# Mutational analysis of a minibinder against a restriction-modification specificity protein

A glutamate, charged amid a run of leucines and isoleucines, is the most distinctive residue of the helical site examined here. The target is a type I restriction modification DNA specificity domain-containing protein from Bacteroidota.

Target sequence: MKVTLKDIYEIHTGLFARPEKLGDVTYLQARHFDEEGNLVCELEKDLSTSEINPKHILNQGDLLYAAKGNKNFAFLYTEGLVPAVASTSFFVLRPKVNQSIKKVVPEYMLWYLNQPKTMDYLKSMAKGTSMLSISKQTLADLEVEIPVESIQEKIGAINALRKQEKKIIHQLEVLKDQFIQSRLLKVIK

Starting binder sequence: SDFKKLWQKFIDKMEKQSELVESTDDDEDIIEFFNDTSDFRNKFFKEILKDLDDDFDDDDDDDD

Folding the sequences together gives this model.
């Protein structure tokens, strides 16, 4: 079944703010992510919510889409992460409150939006003269394939576990290198 | 379906074994640890492919 993103998500630009030393939420910026949308640094609570419209505080199942500059990716917000607000580097895709939301698995949509074909299409529609960016309208009009829920769950689960596997493999390679270097150092003693 | 269970068993084993490997000087323990991770990756990949074939492949019996 094909739908557009605007059929299933409310789409808003992130908030402009200046991070501080102390706060009660994290201000998520593009620098916190690698080019694949993985968090690459520890997050600190650096933004006060006292002056922020609560609609900007991220909810379970919200997707961020990095649309500006050379980093384009989707990221899924989950409640296990610190409370956060997205910066203007992102569009926030918030699930609409209706029956169709139960048919769209967040992990599936994360996978779909990060597919090379999807990203290539969105980039081909990018606008600008010196720094191209994907417009909210382009993102909103994106057609997506929505299979039955069981297939979505499986694709999302496999993709999530594959991402975890990649992290573990990297850690294992670091450990193996440390072991080898330790043995090599012993040779020159 | 079974790939999630296999993954959880792997995580549990890795937490237990990584503590052991970091505290040992026995090369055979280190070698066995890395071999076990390789064996898991092969099993995990195989289980994913099996599960995908079962759900997406309505193979038919076209012998015509």
């Amino acid at each position: 079944m094909k739908v557009t993103l605007k059929d299933i998500y409310e789409i808003h630009t992130g908030l402009f703010a200046r991070p501080e030393k102390l706060g009660d939420v994290t201000y998520l910026q593009a620098r916190h992510f690698d080019e694949e949308g993985n968090l690459v640094c520890e997050l600190e609570k650096d933004l006060s919510t006292s002056e922020i419209n609560p609609k900007h505080i991220l909810n379970q199942g919200d997707l961020l889409y990095a649309a500006k500059g050379n980093k384009n990716f989707a990221f899924l917000y989950t409640e296990g992460l610190v409370p956060a607000v997205a910066s203007t580097s992102f569009f926030v895709l918030r699930p609409k409150v209706n029956q169709s939301i139960k048919k769209v698995v967040p992990e599936y949509m994360l996978w779909y939006l990060n597919q090379p074909k999807t990203m290539d299409y969105l980039k081909s529609m990018a606008k600008g003269t010196s720094m191209l960016s994907i417009s909210k309208q382009t993102l909103a009009d994106l057609e997506v394939e929505i299979p039955v829920e069981s297939i979505q769950e499986k694709i999302g689960a496999i993709n999530a576990l594959r991402k975890q596997e990649k992290k573990i493999i990297h850690q294992l390679e670091v450990l193996k290198d440390q072991f080898i270097q330790s043995r090599l150092l012993k040779v020159i003693k | 379906s079974d790939f999630k269970k296999l993954w959880q068993k792997f995580i549990d084993k890795m937490e237990k074994q990584s503590e052991l490997v970091e505290s040992t000087d026995d090369d055979e323990d280190i070698i066995e640890f890395f071999n076990d991770t390789s064996d898991f990756r092969n099993k995990f990949f195989k289980e994913i492919l099996k599960d995908l074939d079962d759900d997406f492949d309505d193979d038919d019996d076209d012998d015509d």

All structures and outcomes are computed, and experiments might show otherwise.

The binder has 64 residues and carries every mutation; residues numbered 150 and above are the target's. Initially, its first helix lays F3, W7, F10 and M14 along the target from I158 to L172. Its second adds hydrophobic contacts and salt bridges to K154, E165 and R183. Each step is compared with the working design, the best so far.

Step 1. W7Y is predicted to destabilize the complex. The tryptophan lies against L161, Q164, E165 and I168 and hydrogen-bonds to Q164. The smaller tyrosine may cover this patch less well, although the variant cannot be placed reliably.

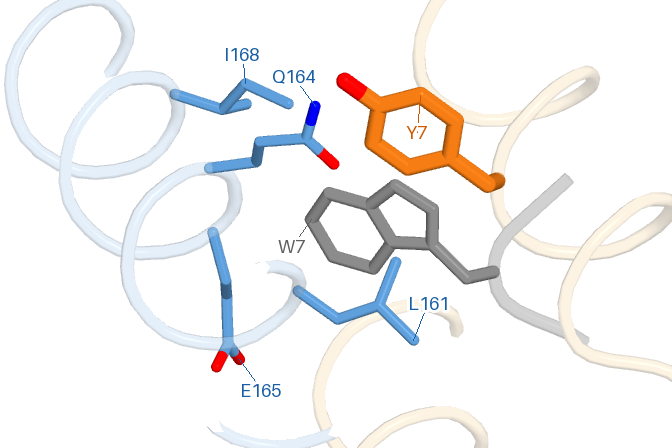
W7Y beside target L161, Q164, E165 and I168, with the old side chain gray, the new one orange and target residues blue. Only one of the repeated predictions is pictured each time, with dashes for its possible hydrogen bonds; some don't hold up in repeat predictions, and the text doesn't count them.

Step 2. With I11M, R41K and D55Y, predicted affinity is lower. I11 only grazes I168, whereas R41 pairs with E165 and D55 with K154. Disturbing these salt bridges is a plausible cause, but the new geometry is uncertain and the mutations cannot be separated.

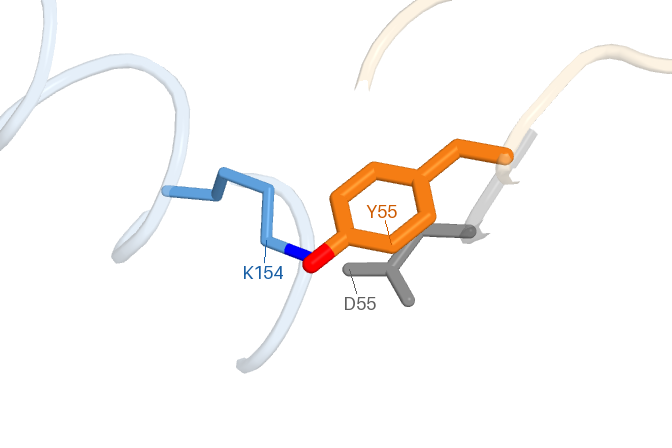
D55Y near target K154, with the variant superimposed on the earlier design's pose.

Step 3. W7F with L52E is predicted to be severely damaging. Phenylalanine cannot hydrogen-bond to Q164 through its side chain, and glutamate puts a charge where leucine meets the nonpolar I158. Either could matter; no dependable arrangement emerges.

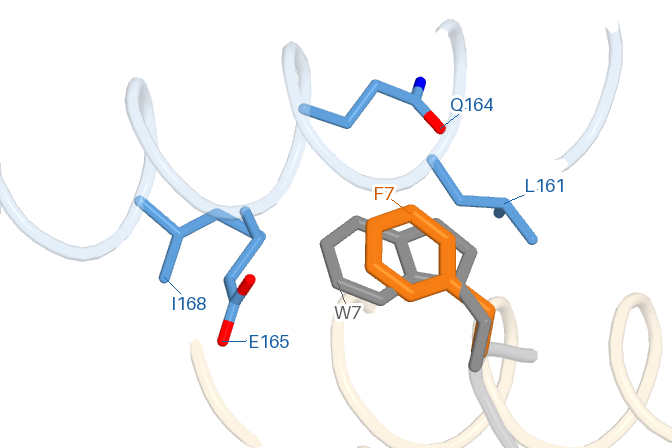
W7F with target L161, Q164, E165 and I168.

Step 4. K4N, F33W and F44L make the design less likely to bind, by the model. K4 is marginal to the interface, but F33 rests on L172, and F44 on L161 and E165. Tryptophan might crowd its site and leucine underfill the other, though their contacts remain unresolved.

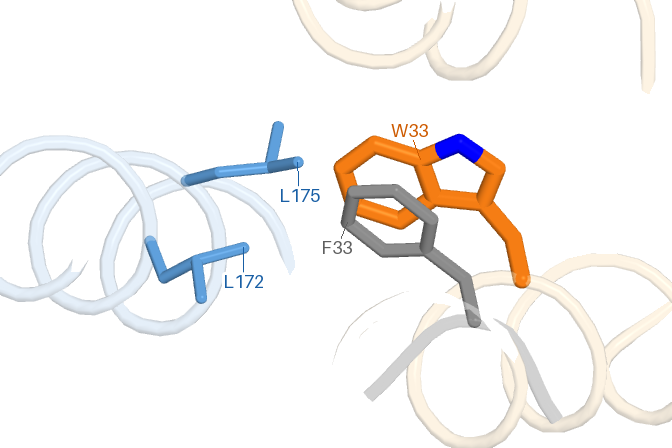
F33W alongside target L172 and L175.

Step 5. D27R with D55Y gives much lower predicted affinity. The aspartates pair with R183 and K154 at opposite ends of the site. Removing both charges, and offering arginine to another arginine, may explain why the binder finds no convincing placement.

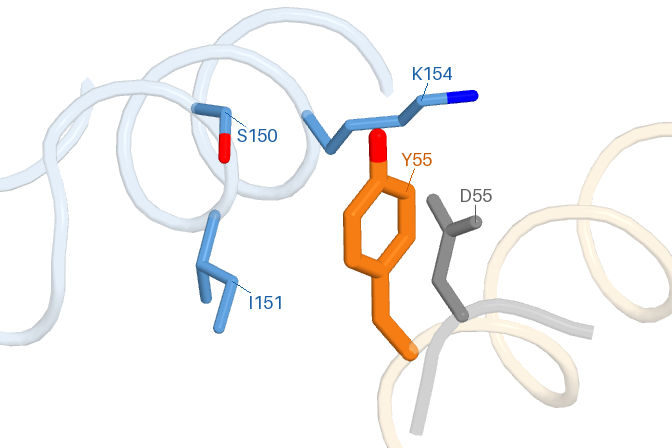
D55Y with target S150, I151 and K154.

Step 6. E22D, D27N and D51K are predicted to be tolerated, with about the same result as the starting design, which is kept. Position 22 stays peripheral, and N27 replaces the salt bridge to R183 with a hydrogen bond. Position 51 gives up K154 to lie against I158 and L161. The binder shifts and W7 loses its bond to Q164, so gains and losses may cancel.

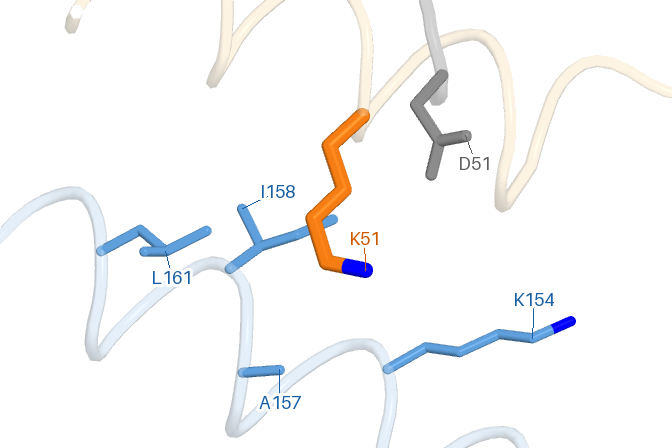
D51K amid target K154, A157, I158 and L161.

Step 7. F34T alone is predicted to destabilize the complex greatly. The ring in the second helix spans L172, L175 and K176. A small, polar threonine probably cannot cover that surface, and the variant has no well-defined position on the target.

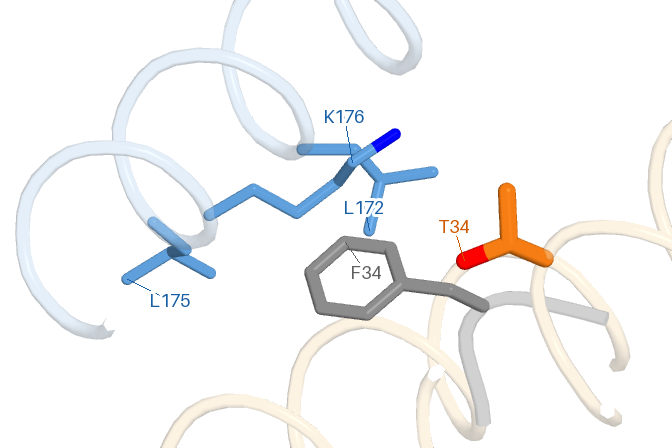
F34T facing target L172, L175 and K176.

Step 8. W7Y together with S18L is predicted to be advantageous, and the pair enters the working design. Serine has no lasting target contact, whereas L18 reaches Q171 and L172. The binder shifts, and Y7 now meets I158, L161 and R162 while hydrogen-bonding to E165. F10 and I11 also settle against E165, and F33 leaves L172. Since W7Y alone is unfavorable, leucine appears to support an arrangement that suits the tyrosine; S18L alone is untested.

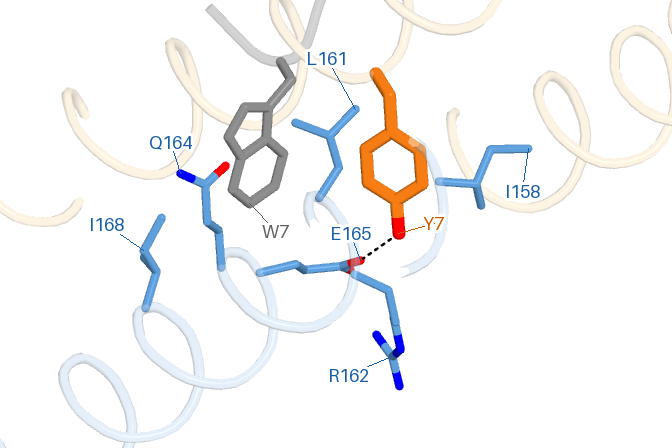
W7Y among target I158, L161, R162, Q164, E165 and I168.

Step 9. The variant carrying M14Y and F56H is far inferior by the score. M14 sits against I168 and I169, and F56 against K154 and I155. A rigid tyrosine may not fit where methionine does, and histidine is more polar than phenylalanine, but there is no trustworthy structure to check either idea.

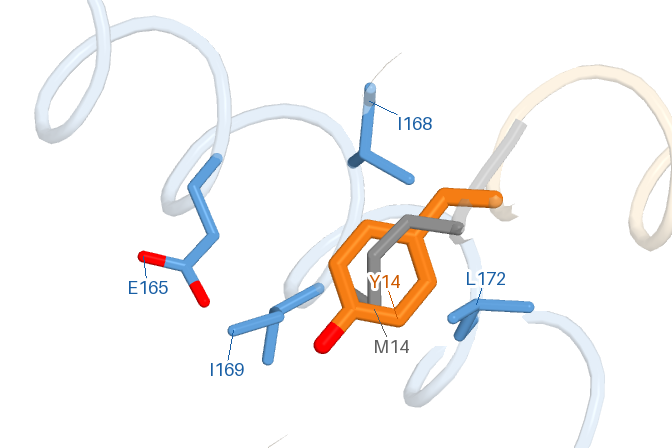
M14Y with target E165, I168, I169 and L172.

Step 10. Q17I and F56I lower the predicted affinity. Position 17 makes no persistent contact in either form, while I56 loses the ring's hold on K154 and I155. That loss is the likelier cause, despite additions elsewhere such as a salt bridge between D51 and K154.

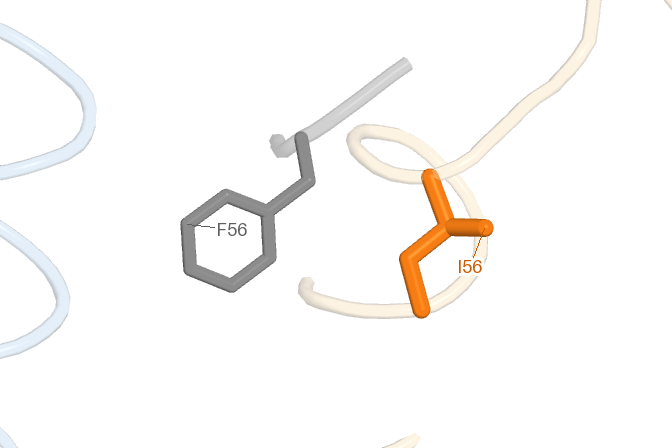
F56I, with the old binder superimposed on the new pose and no target residue near enough to draw.

Step 11. D55E is predicted to stabilize the complex and is carried forward. The residue keeps its charge and its contact with K154, adding a backbone hydrogen bond to that lysine, while Q8 gains contact with L161. The longer side chain may let this end of the helix sit more comfortably.

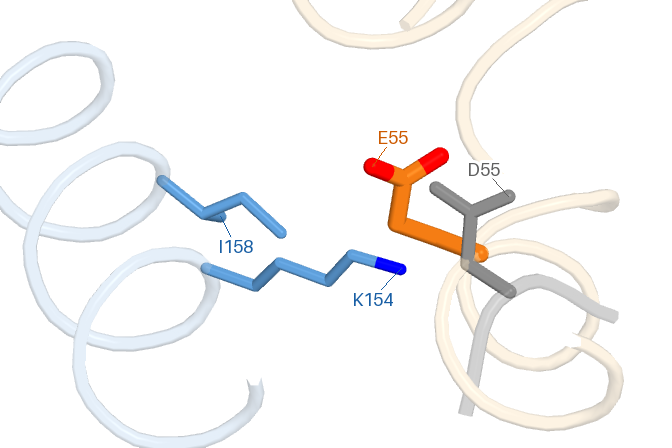
D55E next to target K154 and I158.

Step 12. F45L with D51L is predicted to be highly damaging. Neither position engages the target consistently, before or after. K154 exchanges its salt bridge with D59 for one with E55, and Q8 leaves L161, but these contacts do not explain so large an effect.

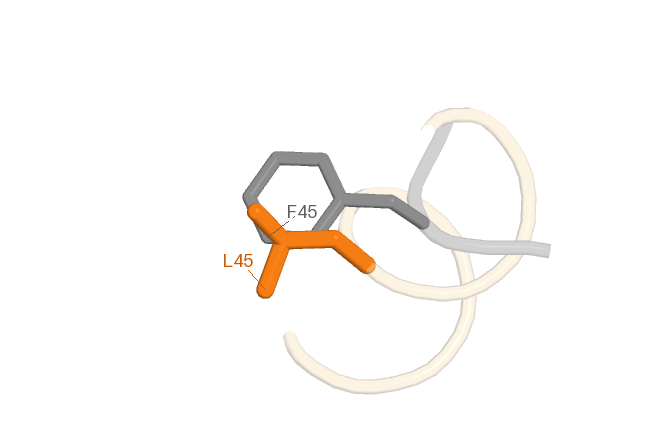
F45L, with no target residue close enough to show.

Step 13. With F10Y, M14L and E15Q, predicted affinity is higher, and all three join the working design. Y10 keeps the ring against E165 and adds a hydrogen bond to it. L14 retains I169 but releases I168, which Q15 now only brushes and L18 takes up; K4 gains L161. A second hydroxyl at the target glutamate is an attractive explanation, although no variant isolates it.

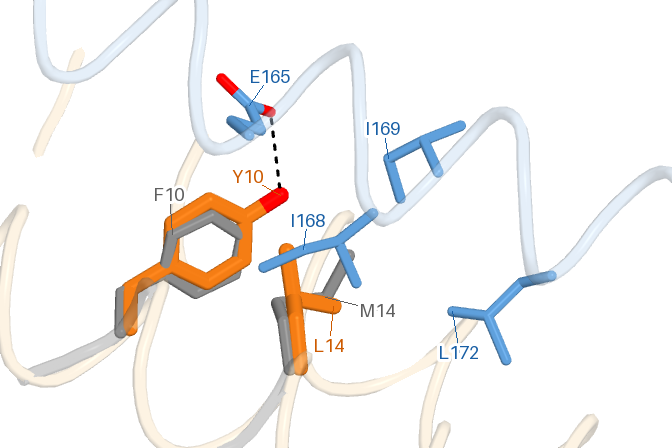
M14L and F10Y with target E165, I168, I169 and L172.

Step 14. I30M and F34G leave the design far less likely to bind, by the model. M30 keeps F179 and adds K176, but glycine forfeits the ring's contacts with L172, L175 and K176 and may loosen the helix. The parallel with F34T points to the missing ring.

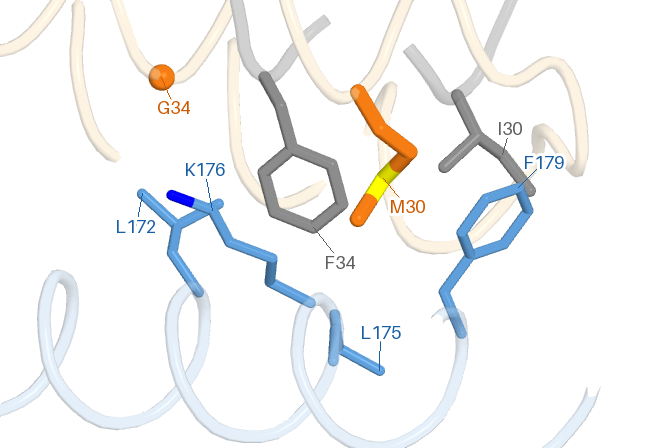
I30M and F34G opposite target L172, L175, K176 and F179.

Step 15. R41E leaves predicted affinity essentially unchanged and is not adopted. Arginine here leans on I169 and no longer pairs with E165; glutamate merely skims I169. Charge at this position seems to matter little in the current arrangement.

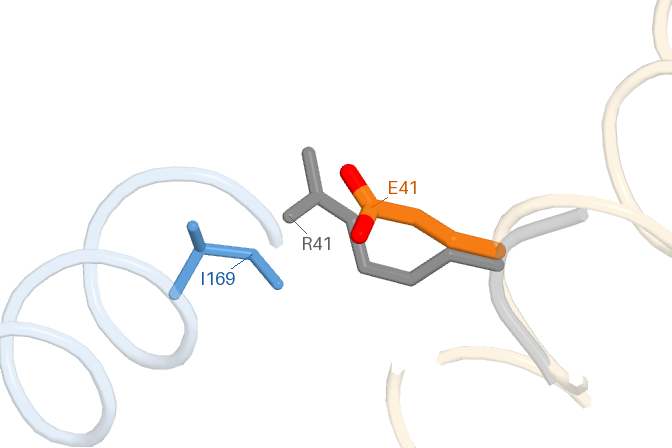
R41E beside target I169.

The best design is that of step 13, carrying W7Y, F10Y, M14L, E15Q, S18L and D55E. Its predicted affinity is far higher than that of the starting binder, and its interface is modelled with confidence.

Final binder sequence: SDFKKLYQKYIDKLQKQLELVESTDDDEDIIEFFNDTSDFRNKFFKEILKDLDDEFDDDDDDDD

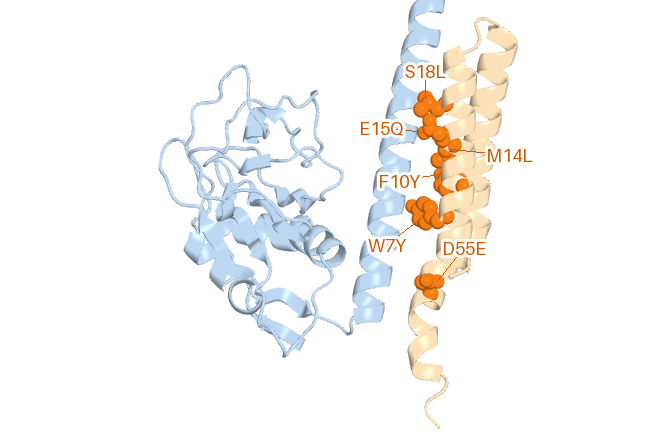
The whole final complex, with the target pale blue, the binder pale orange and side chains that differ from the start as orange spheres.

The predictions favor a long hydrophobic face with polar partners for the target's charges. On the binder's first helix, tyrosines at 7 and 10 supply both ring surface and hydrogen bonds to E165, while aliphatic residues at 11, 14, 18 and 21 follow the target from L161 to L175. Leucine at 18 has the clearest support among these. On the second helix, the large ring of F34 covers L172, L175 and K176, with D27, I30 and I31 against F179. At the other end, nonpolar L52 and F56 meet I158, and acidic E55 and D59 engage K154.

The predictions disfavor small residues at 34, and tyrosine at 7 without leucine at 18. Replacing F56, placing tyrosine at 14 or 55 or glutamate at 52, and combining F45L with D51L also warrant caution, although that evidence comes only from mutations made together.